The starting design was a 74-residue minibinder that laid two helices against an HTH arsR-type domain-containing protein from Alphaproteobacteria. All structures and binding effects described here were computed, not measured.

Target sequence: MDNITAIAALAALAQSTRLETFRLLVRHEPDGVPAGELARLLDVPQNTMSAHLATLSRAGLVTSERQSRSIIYRADLTACET

Starting binder: MSEEKKEQLFILSIKISTQLIIIYAIKEARAELKKSGSKSKKEIKRRDKYWRKHLKRAIKMAKKFIKEYEKVAA

The binder's first helix ran Ile11, Ile14, Ile21, Ile22 and Ala25 along a hydrophobic strip formed by target Ala6, Ile7, Leu10, Leu13, Phe22 and Val26. Its second helix met a more polar surface, the target loops spanning Glu29 to Asp31 and Leu77 to Thr82. This was the first working design, and each mutant was built on the working design of the moment.

The predicted binding outcome for I26G/E28A/F65E was a large loss. Binder Ile26 had rested against target Leu77, Glu28 had paired with target Arg23, and Phe65 had lain against target Glu81. The mutant could not be placed reliably, so the damage could not be traced to any one substitution.

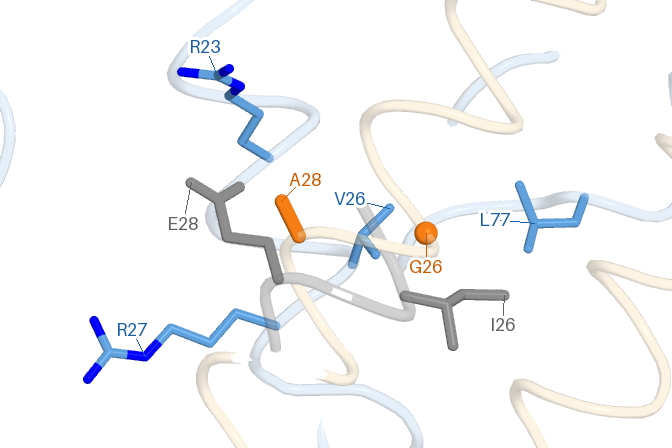
I26G and E28A, with old side chains in gray and new ones in orange, beside target Arg23, Val26, Arg27 and Leu77 in blue. Only one of the repeated predictions is pictured each time, with dashes for its possible hydrogen bonds; some don't hold up in repeat predictions, and the text doesn't count them.

The binder with E7P/E28R/E43I was predicted to underperform the working design badly. No dependable complex emerged. Proline may have disturbed the first helix where Glu7 had hydrogen-bonded to target Asn3, and Arg28 would face a like charge in target Arg23. Removing Glu43 from beside target Asp31 evidently did not compensate.

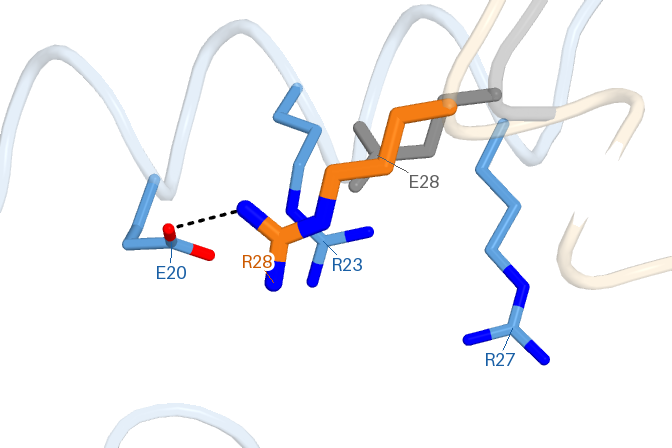
E28R with target Glu20, Arg23 and Arg27.

For Q19E, expected binding was weaker than the working design's. Binder Gln19 had hydrogen-bonded to the backbone of target Ala79. The mutant's placement was uncertain, but a negative charge plausibly suited this site poorly, with backbone carbonyls and target Glu81 nearby.

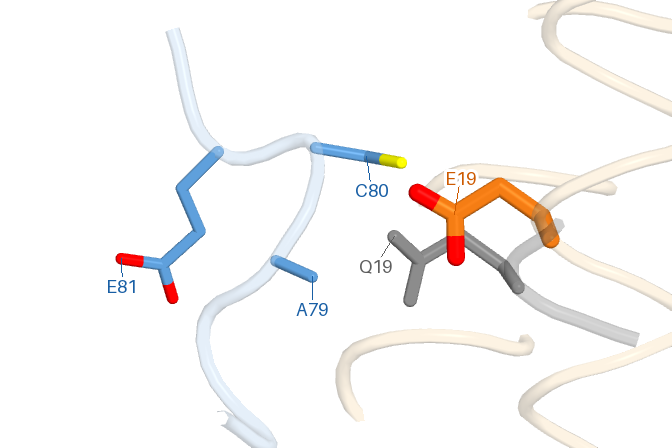
Q19E with target Ala79, Cys80 and Glu81.

With E7S/K15Y/E43R, modelled engagement was severely impaired. The substitutions replaced binder Glu7, which had bonded to target Asn3, and Lys15, which had reached target Ala6 and the Thr82 backbone. Arg43 might have complemented target Asp31, but there was no trustworthy structure in which to check.

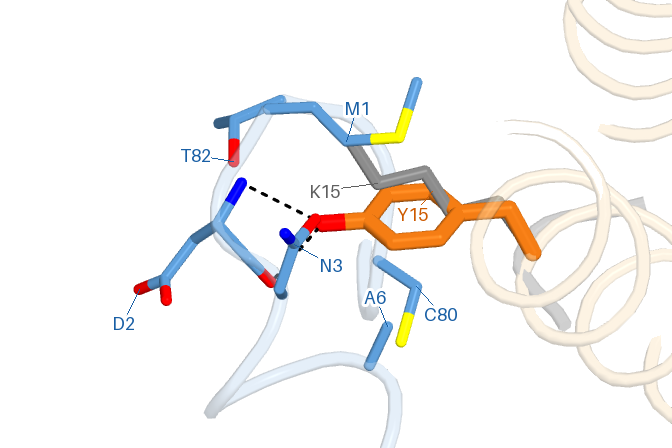
K15Y with target Met1, Asn3, Ala6, Cys80 and Thr82.

The computed effect of H54Y/A58H was favorable for binding. On the binder's second helix, Tyr54 kept the histidine's contact with target Leu77 and extended it to Thr78. His58 hydrogen-bonded to the target Leu77 backbone, where alanine had made no lasting contact. The larger side chains probably held this loop better, though their contributions were not separated. Both entered the working design.

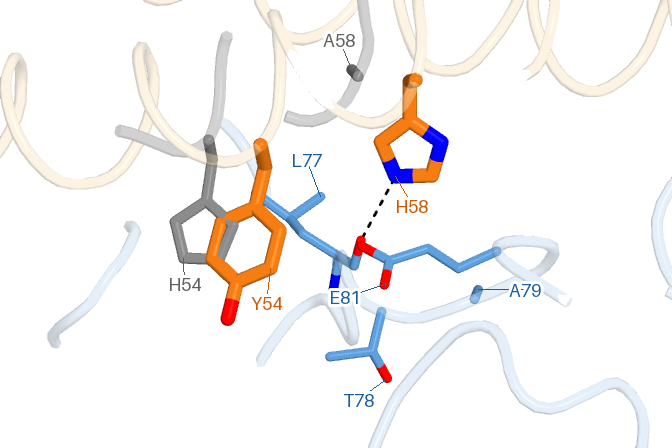
H54Y and A58H with target Leu77, Thr78, Ala79 and Glu81.

The predicted outcome for Q19E/E32D/R47I was a heavy loss. Binder Arg47 had bonded to the target Glu29 backbone and formed a salt bridge with Asp31, and isoleucine could do neither. Glu19 lost the glutamine's backbone hydrogen bond, by now made to target Cys80. Asp32 kept a salt bridge to target Arg27, making it the least likely culprit.

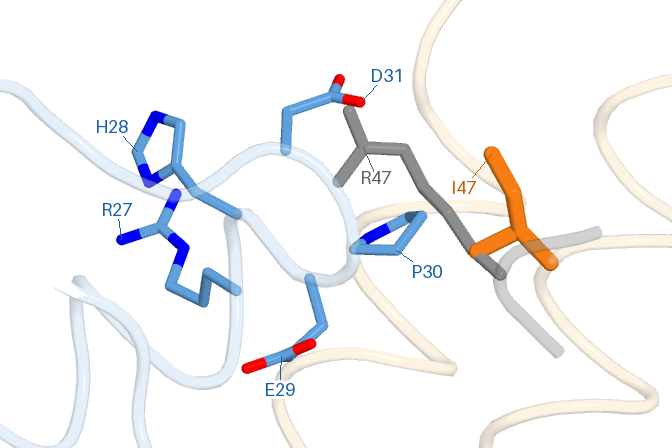
R47I with target Glu29, Pro30 and Asp31.

The binder carrying R47D/Y50Q/Y54Q fell far below the working design in predicted binding. Its position on the target was unresolved. Asp47 would bring a negative charge toward target Asp31, while the glutamines removed the aromatic rings that had covered target Leu77, so the second helix probably lost both electrostatic and nonpolar support.

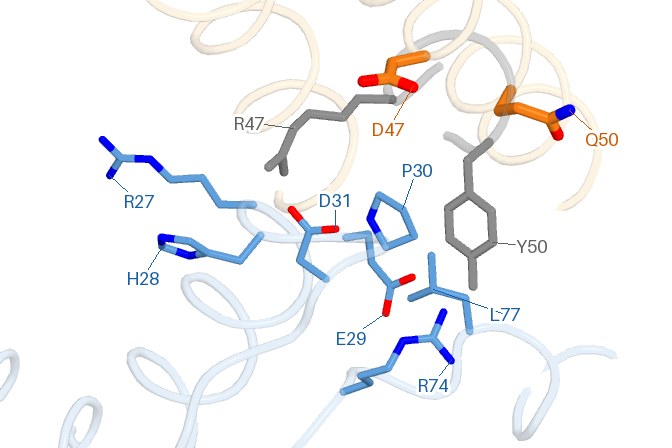
R47D and Y50Q with target Glu29, Asp31, Arg74 and Leu77.

For E4K/H58A, binding was expected to be weaker. Binder position 4 made no persistent target contact with either side chain, whereas restoring Ala58 removed the hydrogen bond to the target Leu77 backbone. That suggested His58 was useful, although an indirect effect of the charge reversal could not be excluded.

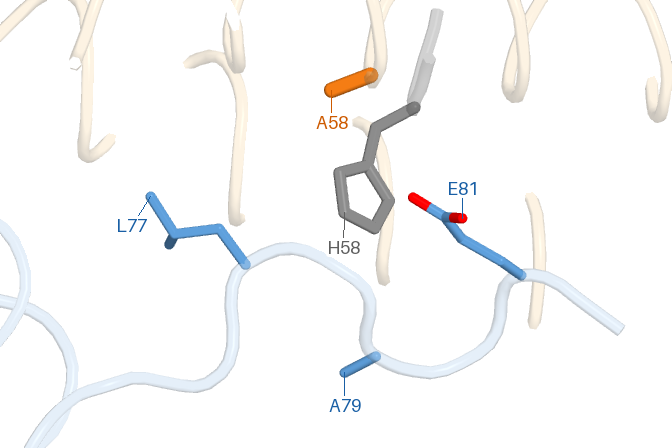
H58A with target Leu77, Ala79 and Glu81.

When the binder took on K15S/I26L, predicted engagement was preserved. Ser15 gave up the lysine's contacts with target Met1 and only grazed Ala6, while Leu26 kept target Leu77 and added Val26. A loss at one site may have offset a gain at the other. Neither substitution was kept.

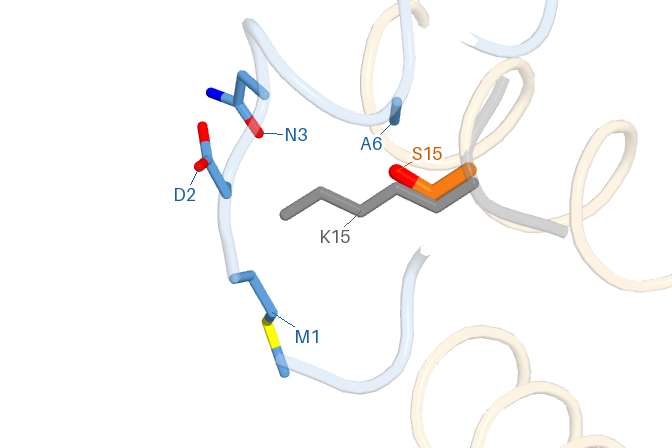
K15S with target Met1, Asp2, Asn3 and Ala6.

T18V was computed to favor binding. In the middle of the binder's first helix, Thr18 had touched target Cys80, and valine reached target Ala9 and Leu10 as well. Exchanging a hydroxyl for a methyl hardly altered the size of the side chain, but probably matched these nonpolar surroundings better. Val18 joined the working design.

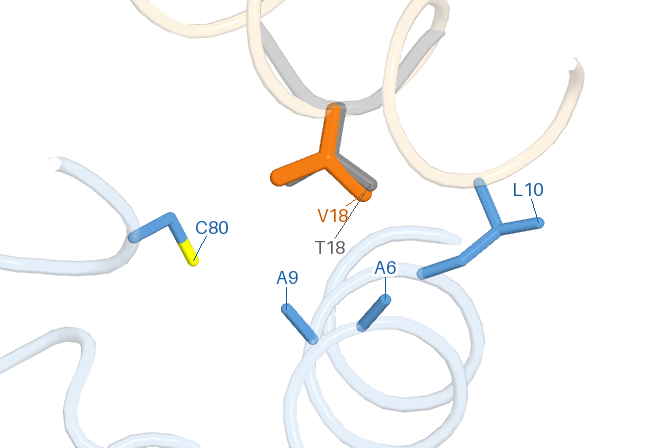
T18V with target Ala6, Ala9, Leu10 and Cys80.

Against this new working design, the predicted outcome for K15V was a loss. Binder Lys15 had been lying along target Met1, Asn3 and Ala6, hydrogen-bonding to Asn3 and the Met1 backbone. Valine merely touched Met1, presumably lacking the reach and polar tip. Serine had been tolerated, but alongside another substitution and before the lysine had engaged target Asn3.

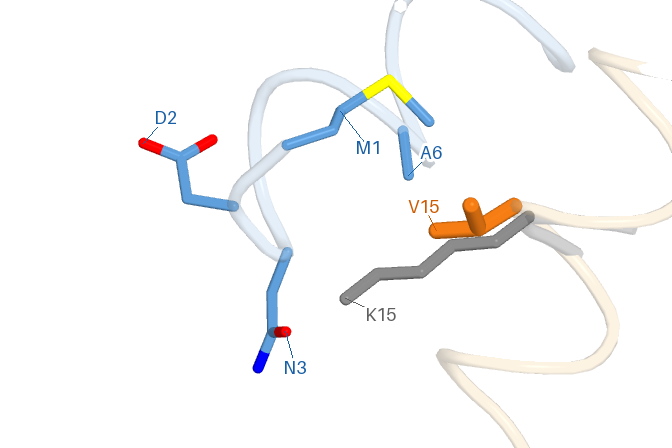
K15V with target Met1, Asp2, Asn3 and Ala6.

The binder with I11M/W51H/F65Y was predicted to outbind the working design. Met11 sat against target Asn3 and Ile7, as isoleucine had. His51 retained the tryptophan's hydrogen bond to the target Val26 backbone but lost contact with Arg27. Tyr65 replaced a nonpolar contact with target Met1 by a bond to its backbone, a plausible but unisolated source of the gain. All three were carried forward.

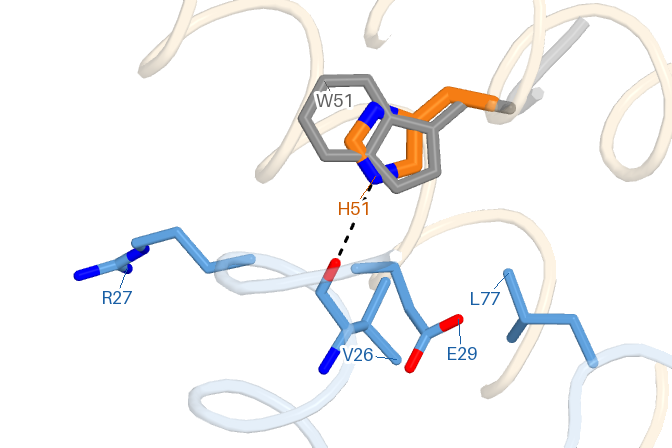
W51H with target Val26, Arg27, Glu29 and Leu77.

For Q19L/H51R, expected binding was on par with the working design's. Binder Leu19 traded the hydrogen bond to target Cys80 for contact with Met1, and Arg51 bonded to the backbone of target Arg27 and Glu29 instead of Val26. Both sites seemed to accept alternative interactions, at least together, and the working design stayed unchanged.

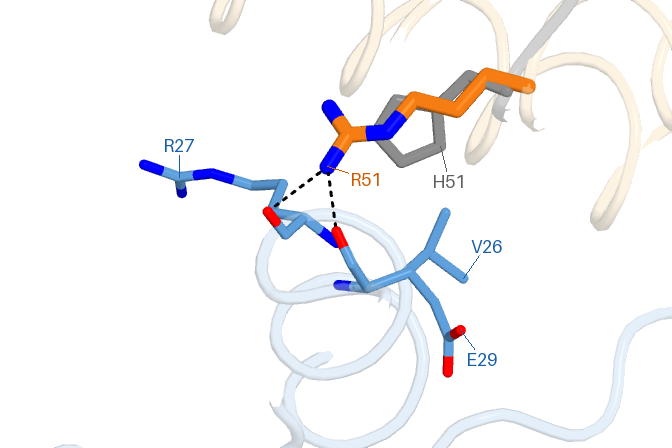
H51R with target Val26, Arg27 and Glu29.

With A25Y/E28W, modelled engagement was greatly impaired. Binder Tyr25 added target Leu19 and Arg23 to the alanine's neighbors, Phe22 and Val26, while Trp28 lay against target Arg23 and Arg27 without the former salt bridge. Elsewhere, binder Ile22, Arg47 and Met61 lost interactions, suggesting that the added bulk disturbed the seating of both helices.

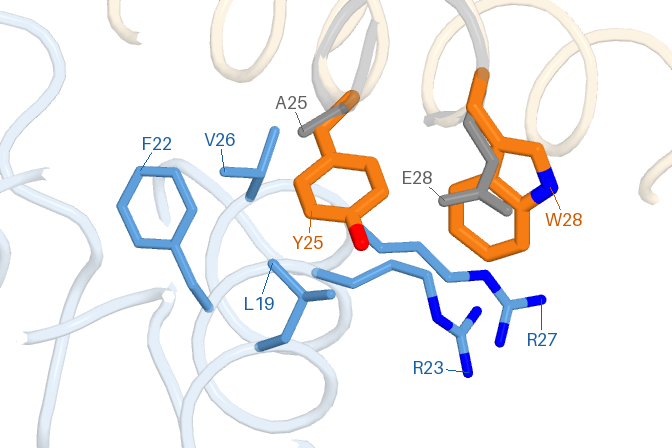
A25Y and E28W with target Leu19, Phe22, Arg23, Val26 and Arg27.

The computed effect of K15D was unfavorable for binding. Like valine, aspartate still touched target Met1 but lost the lysine's hydrogen bonds and its contacts with target Asn3 and Ala6. Since a neutral and an acidic replacement both fell short, lost reach and hydrogen bonding seemed a simpler explanation than charge repulsion.

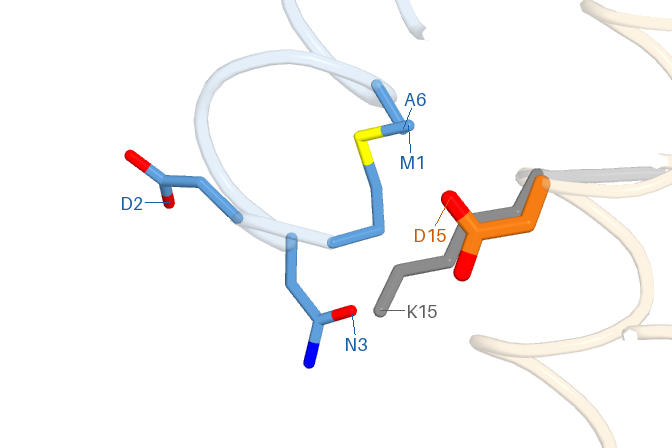
K15D with target Met1, Asp2, Asn3 and Ala6.

The predicted outcome for I21L/A29V/Y50F was a large loss. Binder Leu21 stayed on target Leu13, and Val29 on target Val26 and Arg27. Phe50, however, lost the tyrosine's hydrogen bonds to target Glu29 and Arg74 and its contact with Pro30. The missing hydroxyl was the obvious suspect, though the first-helix substitutions may also have shifted the fit.

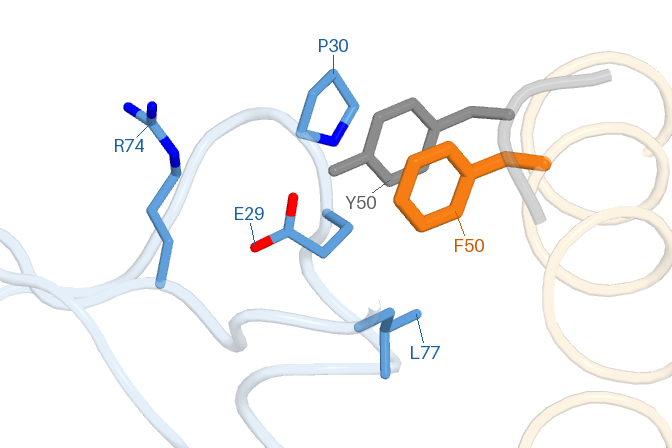
Y50F with target Glu29, Pro30, Arg74 and Leu77.

The binder with V18A/Q19Y/M61D was predicted to trail the working design by a wide margin. Ala18 no longer reached target Ala9 or Cys80, and Asp61 put an acid where methionine had rested on target Glu81 and Thr82. Tyr19 bonded to the backbone of target Met1 and Cys80, but binder Lys15 lost its hold on Met1, perhaps displaced by the ring.

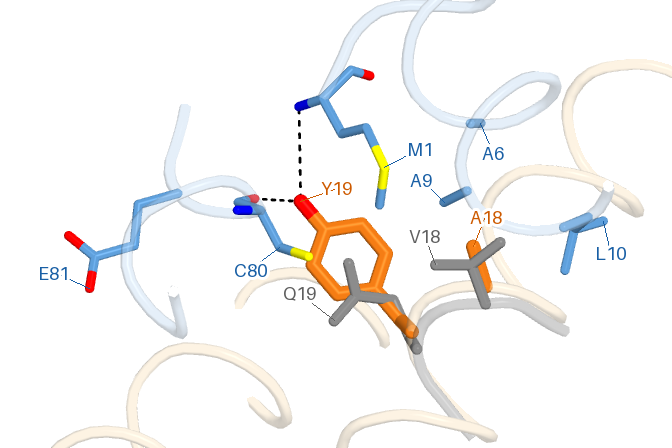
V18A and Q19Y with target Met1, Ala9, Leu10 and Cys80.

For I21Y/I26V/Y50H, expected binding was much weaker. Binder His50 kept a hydrogen bond to target Glu29 but lost Arg74 and Leu77. Val26 still met target Leu77, and Tyr21 touched target Leu10 as well as Leu13. Either the smaller ring at position 50 or a bulky, polar one in the hydrophobic strip could have been costly.

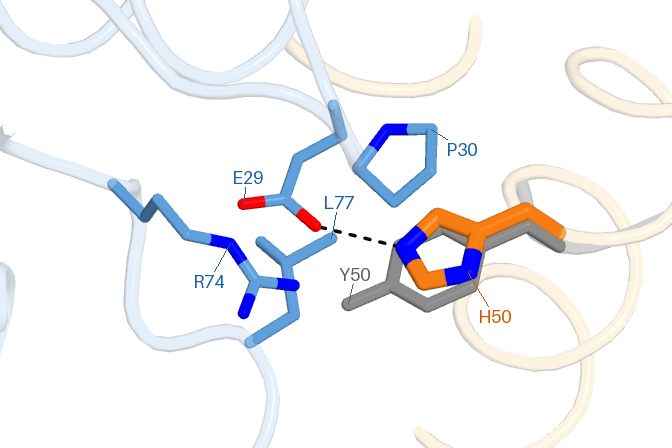
Y50H with target Glu29, Pro30, Arg74 and Leu77.

With E32D alone, predicted engagement was preserved. Binder Glu32 had been lying against target Arg27, and aspartate kept that contact while forming a salt bridge. The contacts did not explain why this brought no benefit, and the substitution was not adopted.

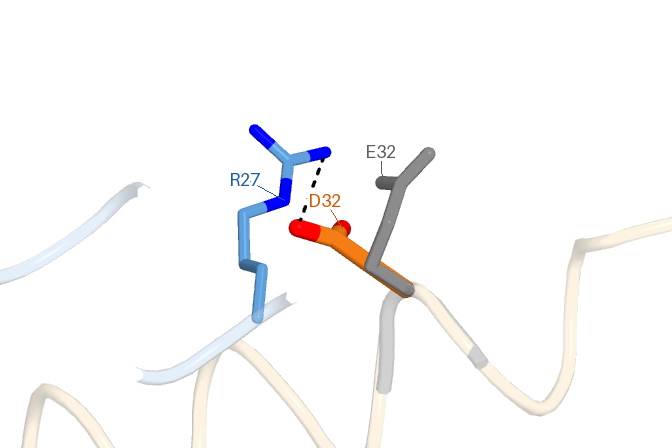
E32D with target Arg27.

The best design overall thus carried I11M/T18V/W51H/H54Y/A58H/F65Y. It had a confidently modelled interface and was predicted to bind far better than the starting design.

Final binder: MSEEKKEQLFMLSIKISVQLIIIYAIKEARAELKKSGSKSKKEIKRRDKYHRKYLKRHIKMAKKYIKEYEKVAA

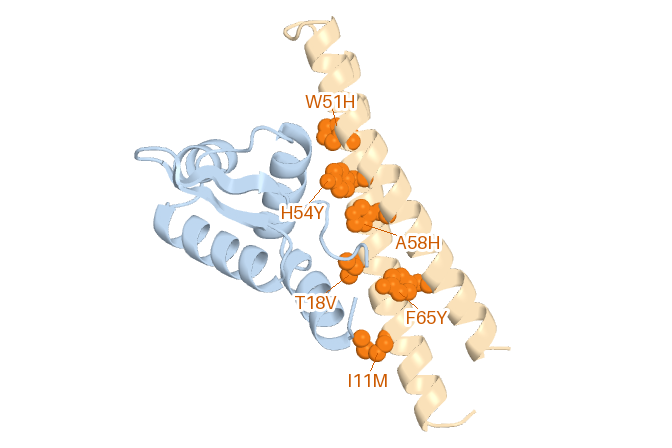
The final complex, with the target in pale blue, the binder in pale orange and side chains that differ from the start as orange spheres.

Taken together, the predictions favored a first helix with modestly sized nonpolar side chains against the target's hydrophobic strip: Met11, Ile14, Val18, Ile21 and Ile22, with alanines at 25 and 29. Of these, only Val18 was shown to help on its own. At the edges they favored a long hydrogen-bond donor, Lys15, for the target's N-terminus, an uncharged residue at 19, and probably Glu28 opposite target Arg23.

On the second helix, where the evidence came from combined substitutions, they favored Arg47 by target Asp31, Tyr50 between target Glu29 and Arg74, and Tyr54, His58 and Met61 along the target loop from Leu77 to Thr82, with side chains able to bond to the target backbone at 51 and 65. The changes to avoid were short side chains at binder position 15 and an acid at 19, and, less certainly, acids at 47 or 61, large aromatics at 21, 25 or 28, and replacement of Tyr50.